Side-chain edits at the interface of a minibinder and a fungal velvet domain

The target, from a velvet domain-containing protein of the Xylariaceae, has the sequence MPSVAVEPPTQVQRGVILYPPLVVSSPNGQYTFFQAVLVDSHGRIVDPDLLQGTLSVCPQVLDTSSHSSRGPKDFAVFPDLFISRSGTYTIRVNAYQMDYQSTPPTTYHGATVATREIRVRSSAVAEGRPSNSEARIMDRLSQAGFPIP

The starting design, a minibinder of 93 residues, has the sequence NSTDKPQSLSEYFKENPDQHLFVYNKETKELESFGPEDEAFDEFGKFILKVAKGKTVEELQKILSKKAKELGLKVSVVQPGGYFFIVVLWKKQ

Folding the sequences together gives this model.
């Protein structure tokens, strides 16, 4: 199952890239790629032009040579998402799995996870701040070459 | 932060009929389609077959974004592992 490892901010100005960036974690090798989709407060997919940036990303494994209680994990970073209209939304992340052993290879929708609510305002909003645990994850990812802004 | 149960693409697209997914195999140059039958999605798939050969993921994203705009669609392209282009496509409501 995928998890939201880093949440986007609860408030942001329209047109401003989300910081902290959305980061999804998953078990090593479970998913092939992730897709971000914007949904409104009623759970409906909105006009796709409202969410902009890199909307599909591939996971990469974070180096887990040390033993951790959580085991090895894959991470995917959405580095440059922004929302172009004021409103209240969540980002739904679809996780897809490709089965390379089938003939022909097939693709499945493996799971969905959603972010916390994001209020998008027309006026300026203070830059978001990651929690201490999110900041530690972001530092590790950045050192490993992930596109952390 | 809700999670859904794992779904076949058939079940997923029943609940999300405005979306489509293509898998282009860069080696065989064949295209597999996942999602509901739809004139705009069918036209887009034919276009992928015409233009995908020899492209980087960045080049294909640019080309397909122009075509998607003409058809009232949004497109996202990703290349897992170097052998496939995954093209995710969806309509305006």
């Amino acid at each position: 199952m995928p998890s939201v490892a880093v949440e986007p901010p609860t408030q942001v100005q329209r047109g401003v890239i989300l910081y902290p960036p959305l980061v999804v974690s998953s078990p090593n090798g479970q998913y092939t790629f992730f897709q971000a989709v914007l949904v409104d407060s009623h759970g409906r997919i909105v006009d796709p032009d409202l969410l902009q940036g890199t909307l599909s990303v591939c996971p990469q494994v974070l180096d887990t040579s040390s033993h951790s209680s959580r085991g090895p994990k894959d991470f995917a970073v959405f580095p440059d998402l922004f929302i172009s209209r004021s409103g209240t939304y969540t980002i739904r992340v679809n996780a897809y799995q490709m089965d390379y052993q089938s003939t022909p290879p097939t693709t499945y929708h493996g799971a969905t996870v959603a972010t916390r609510e994001i209020r998008v305002r027309s006026s300026a909003v203070a830059e978001g701040r990651p929690s201490n645990s999110e900041a530690r994850i972001m530092d590790r990812l950045s050192q490993a070459g992930f596109p952390i802004p | 932060n809700s999670t859904d149960k794992p779904q076949s693409l058939s079940e997923y697209f029943k609940e999300n009929p405005d979306q489509h997914l293509f898998v282009y195999n860069k080696e065989t140059k064949e295209l597999e389609s996942f999602g509901p039958e739809d004139e705009a999605f069918d036209e887009f798939g034919k276009f992928i077959l015409k233009v995908a050969k020899g492209k980087t993921v960045e080049e294909l994203q640019k080309i397909l974004s122009k075509k998607a705009k003409e058809l009232g669609l949004k497109v996202s392209v990703v290349q897992p592992g170097g052998y496939f282009f995954i093209v995710v496509l969806w309509k305006k409501q």

The site lies mostly on the target's strands, around F33, Q35, Y96 and T107 to H109, and extends to P48, D49 and the loop from L55 to C58. The binder meets it with its first helix, several strands and nearby loops. All structures and outcomes here are computed, and none has been tested experimentally. Each variant is made from and compared with the reference, the best design up to that point. Edited positions always belong to the binder.

The first variant changes P to N at position 6, a loop residue that brushes the target's H109 and G110. Predicted affinity is essentially unchanged, and the reference stays. The asparagine rests against target Y108, with no evident benefit.

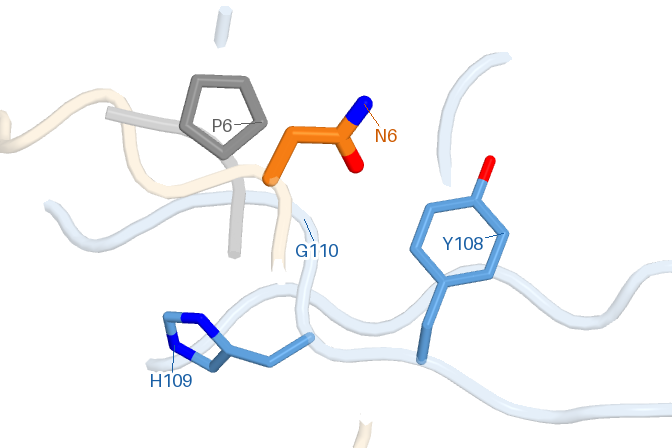
P to N at binder position 6 near target Y108, H109 and G110, with the old side chain gray, the new one orange and target residues blue. In every panel, a dashed line is a polar contact in that particular model; the description keeps to bonds found in a majority of the models.

The next variant combines P to Y at position 6 with V to R at position 78. The proline sits lightly by target H109 and G110, while the valine, on the third strand, lies against target F33 and S56 to C58. Predicted affinity decreases sharply, and no reliable binding arrangement emerges. A long, charged arginine may fit poorly in the valine's place, although the tyrosine could also be responsible.

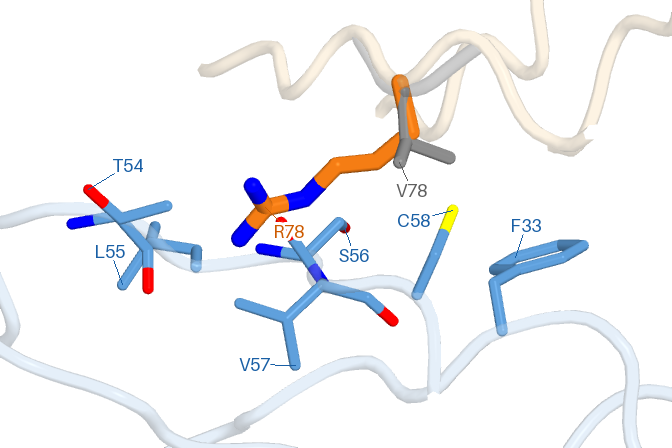
V to R at position 78, with the variant laid onto the reference pose beside target F33 and T54 to C58.

Two loop edits follow, T to S at position 3 and Q to Y at position 79, where the old residues graze target T112 and C58, respectively. The pair is predicted to be tolerated but is not retained. S3 makes a backbone hydrogen bond with T112, and Y79 remains marginal, suggesting that neither side chain matters much.

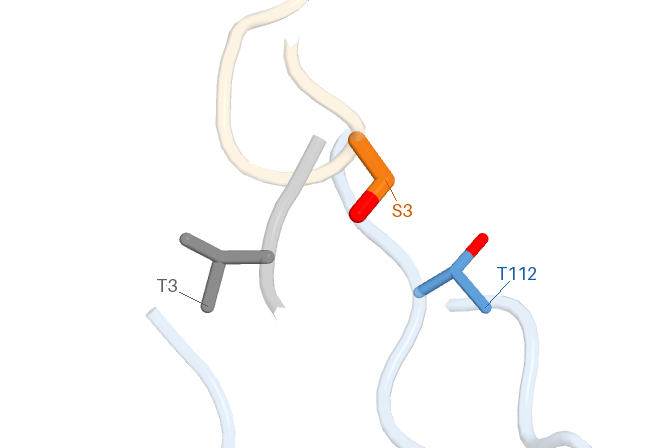
T to S at position 3 beside target T112, with the old binder laid onto the new pose.

Another variant makes Y to F at position 12 and G to K at position 81. The tyrosine, in the first helix, hydrogen-bonds to target N94 and leans on H109; the loop glycine has no lasting contact. Predicted affinity increases, and this variant becomes the reference. F12 keeps the H109 contact without the hydrogen bond, and K81 just reaches target Y100. The hydroxyl therefore seems dispensable, but either edit could account for the gain.

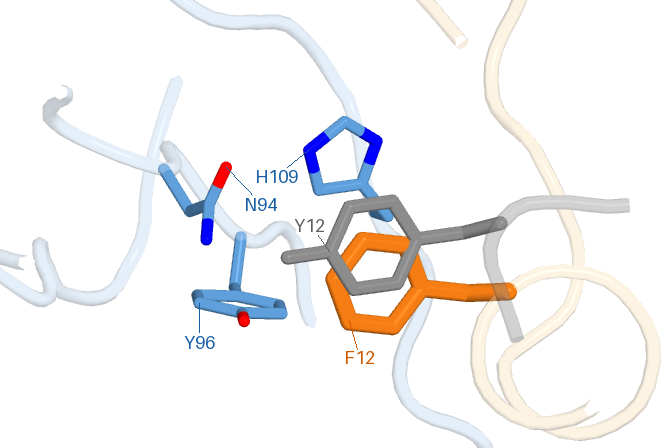
Y to F at position 12, with target N94, Y96 and H109.

L to N at position 9 is paired with F to Y at position 84. The helical leucine sits against target Y96, T107 and Y108, and the phenylalanine, on the fourth strand, against Y100 and P105. Predicted affinity holds level, so the reference stands. N9 hydrogen-bonds to the target backbone from T107 to H109, and Y84 to Y100. These and further bonds from binder Q7 and Q19 may only repay the cost of taking polar groups out of water.

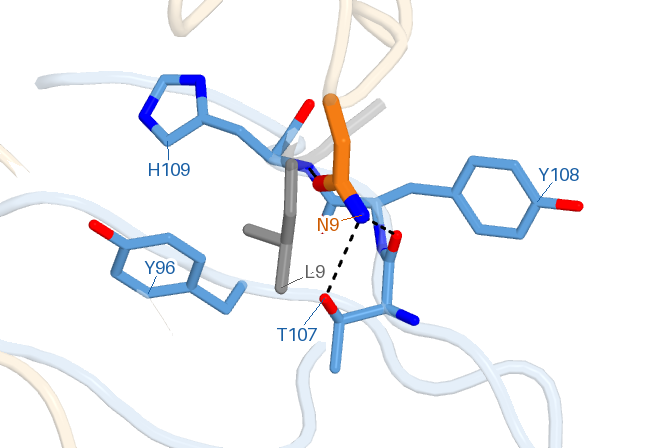
L to N at position 9, with target Y96, T107, Y108 and H109.

V to M at position 78 comes with Q to R at position 93. The valine contacts target F33, S56 and V57, whereas the terminal glutamine has no stable partner. The combination is predicted to be damaging. Methionine keeps F33 and S56 but loses V57, and R93 only skims target D47. A longer, flexible side chain may sit less snugly than valine.

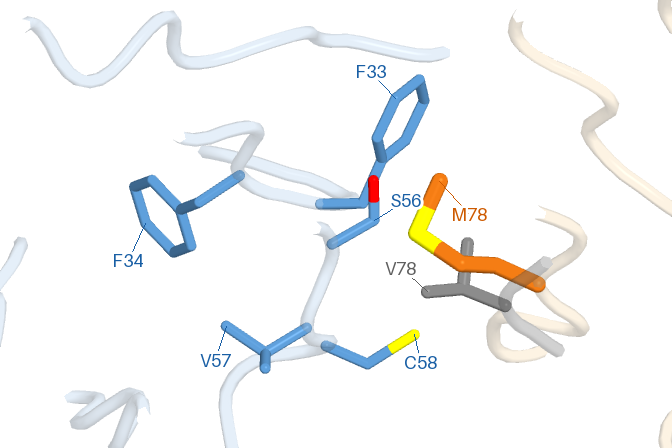
V to M at position 78, with target F33, F34 and S56 to C58.

The same valine changes in a variant with V to E at position 78 and K to Y at position 91, a loop lysine that grazes target P48. Predicted affinity decreases. E78 retains only S56, Y91 still barely meets P48, and the binder shifts, so that its Q7 and F12 lose their hold on target H109. A carboxylate probably suits this largely nonpolar spot poorly.

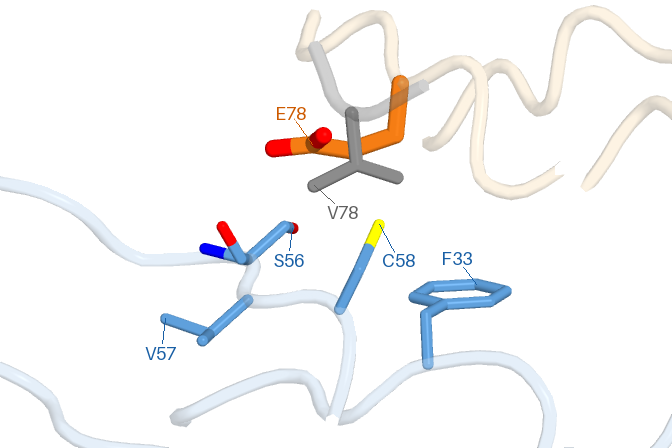
V to E at position 78, with target F33 and S56 to C58.

V to I at position 78 adds a carbon beside target F33, S56 and V57, while K to G at position 81 removes the lysine near Y100. Again predicted affinity falls, and the binder cannot be placed with confidence. Every replacement tried at 78 is larger than valine, which suggests limited room, but each comes with a second edit, here the reversal of a retained one.

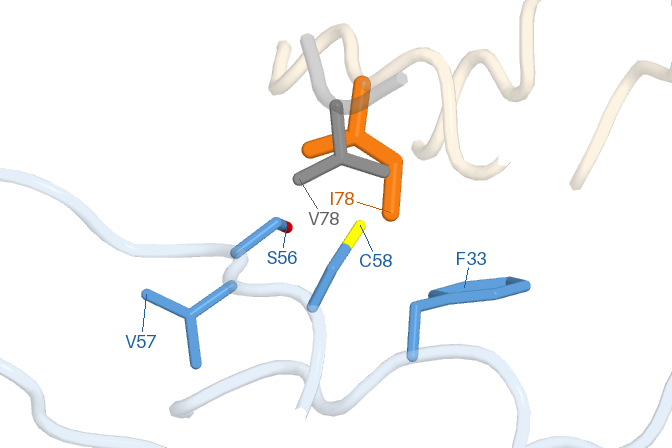
V to I at position 78, with target F33 and S56 to C58.

In the first helix, L to Q at position 9 and F to S at position 12 replace the residues resting on target Y96 and T107 to H109. These edits are predicted to be damaging. Neither new residue holds a contact, and binder Q7 loses its backbone bond to H109. Since asparagine at 9 is tolerated while making hydrogen bonds, the likely problem is contact lost without replacement.

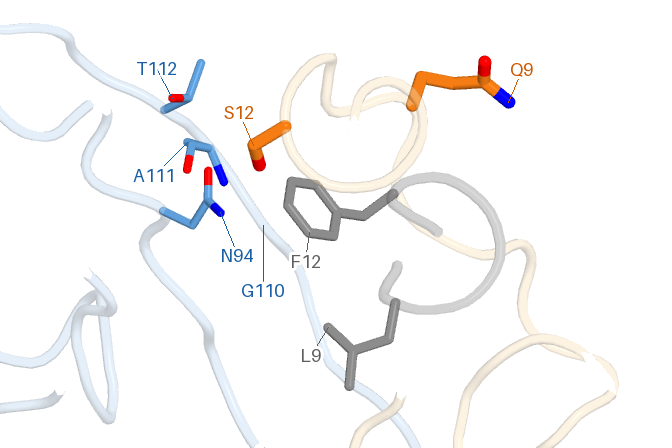
L to Q at position 9 and F to S at position 12, with the old binder laid onto the new pose near target N94 and G110 to T112.

Two strand edits come next, L to A at position 21 and F to L at position 34. The leucine lightly touches target F33, and the phenylalanine has no persistent target contact. The result is a decrease in predicted affinity. A21 no longer reaches the target, and L34 grazes T107. Such small contact changes explain little; the smaller side chains may weaken the binder's own packing.

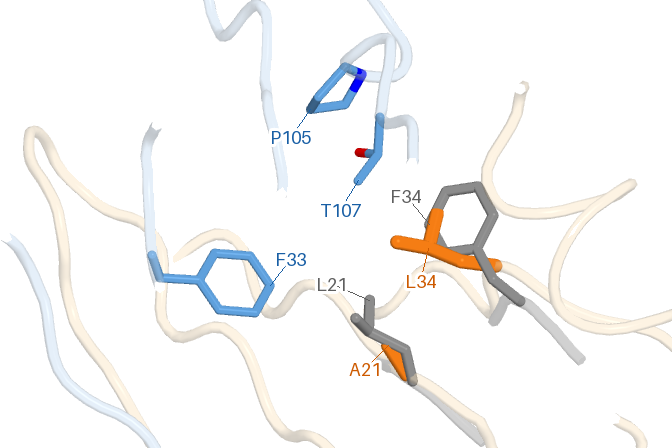
L to A at position 21 and F to L at position 34, with target F33, P105 and T107.

A single edit, Q to M at position 19, replaces a first-strand residue that hydrogen-bonds to target Q35. Predicted affinity increases greatly, making this the reference. Methionine settles against target I45, and a flexible, nonpolar chain plausibly suits that surface better than an amide. The effect also spreads: binder F12 gains target N94 and Y96, and binder Y83 gains M98, while binder F84 and I86 lose contacts.

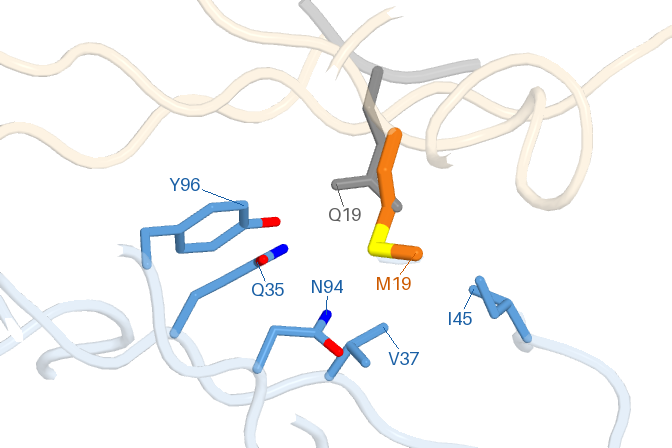
Q to M at position 19, with target Q35, V37, I45, N94 and Y96.

M to W at position 19 is then combined with K to L at position 74. The methionine lies on target I45; the lysine, on the third strand, lies along P48 and L55 and forms a salt bridge with D49. The pair is predicted to be severely damaging. W19 touches target Q35, V37 and I45, but L74 gives up both the salt bridge and L55. The missing charge, the bulky ring or both may be responsible.

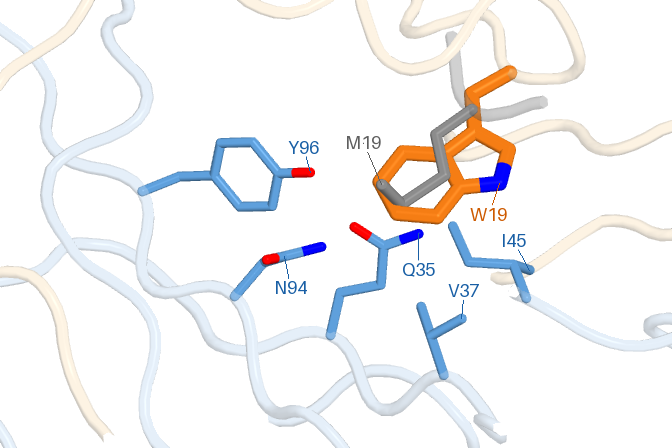
M to W at position 19, with target Q35, V37, I45, N94 and Y96.

Q to I at position 7 alters a loop residue whose backbone bonds to target H109, and V to P at position 87 alters a fourth-strand residue against F33 and Q35. Together they are predicted to be advantageous, and both enter the reference. The new residues keep the same partners, while binder N1 loses target A114, so the contacts do not explain the gain. Proline usually disrupts strands, which makes this result hard to generalize.

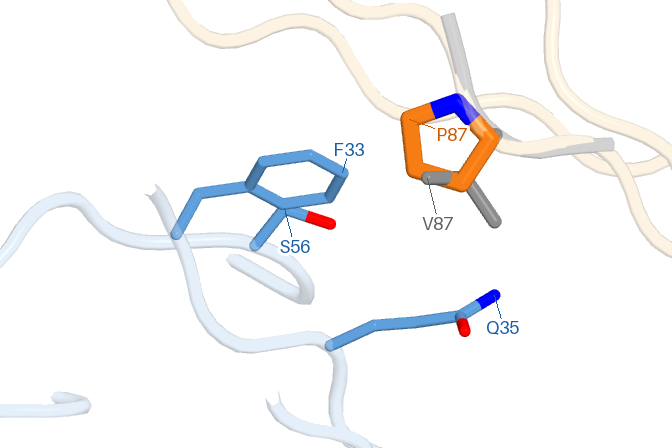
V to P at position 87, with target F33, Q35 and S56.

T to Y at position 3 accompanies S to K at position 76. The threonine brushes target M1 and G110 to T112; the serine, on the third strand, touches L55 and hydrogen-bonds to S56. A large decrease in predicted affinity follows, with no dependable placement of the binder. Lysine may be too long for the serine's close contact, though the tyrosine cannot be excluded.

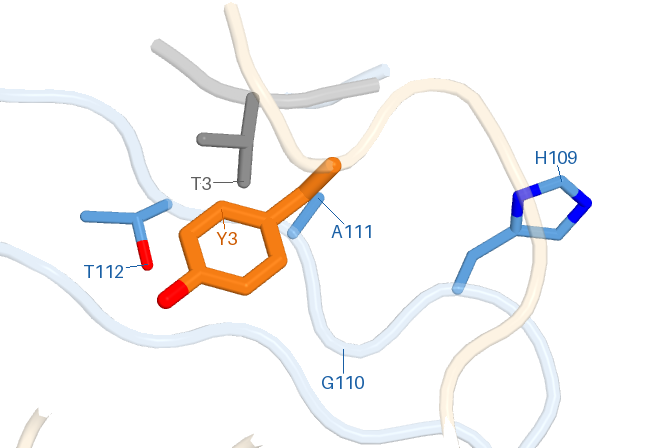
T to Y at position 3, with target H109 to T112.

S to G at position 8, a loop residue just touching target Y108, is paired with K to M at position 74, the lysine bridging to D49. Predicted affinity decreases. G8 stays marginal, and M74 keeps P48, D49 and L55 as neighbors but cannot form the salt bridge. Both uncharged replacements at 74 accompany losses, suggesting that the charge matters, although neither is tested alone.

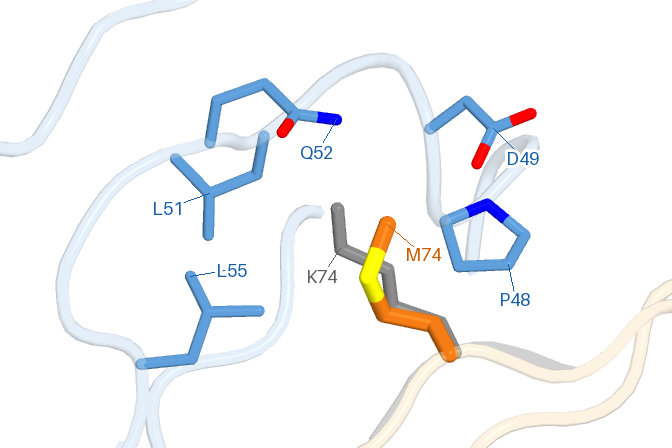
K to M at position 74, with target P48, D49, L51, Q52 and L55.

The best design overall carries I7, F12, M19, K81 and P87. Its predicted affinity is far higher than at the start, and its interface is modelled with confidence. The fourth strand now meets the target through binder Y83, F85, P87, L89 and K91, in place of the even-numbered residues used initially.

Its sequence is NSTDKPISLSEFFKENPDMHLFVYNKETKELESFGPEDEAFDEFGKFILKVAKGKTVEELQKILSKKAKELGLKVSVVQPKGYFFIPVLWKKQ

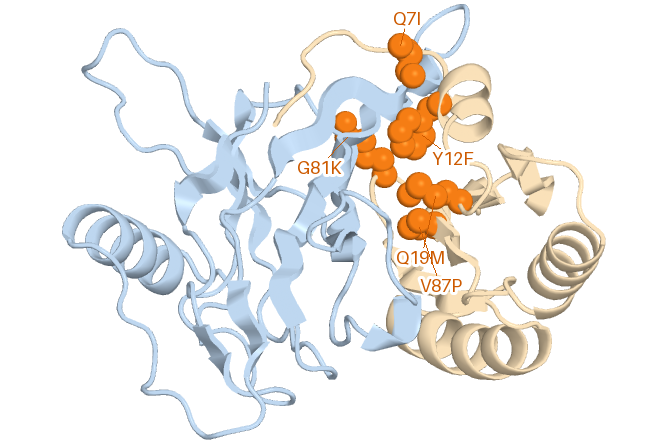
The final complex, with the target pale blue, the binder pale orange and side chains that differ from the start as orange spheres.

For this target, the predictions most clearly favor methionine at binder position 19, against target V37 and I45. With less certainty, because those edits come in pairs, they favor a compact valine at 78 against F33 and S56 to C58, a small hydrogen-bonding residue at 76 beside S56, and a positive charge at 74 near D49. Around target H109, they favor a backbone bond from position 7, an aromatic ring at 12, and a residue at 9 that either packs or hydrogen-bonds. Nonpolar fourth-strand residues cover target F33, V37 and M98. The predictions argue against larger or charged residues at 76 and 78, removing the charge at 74, stripping both helix contacts, and shrinking 21 and 34 together.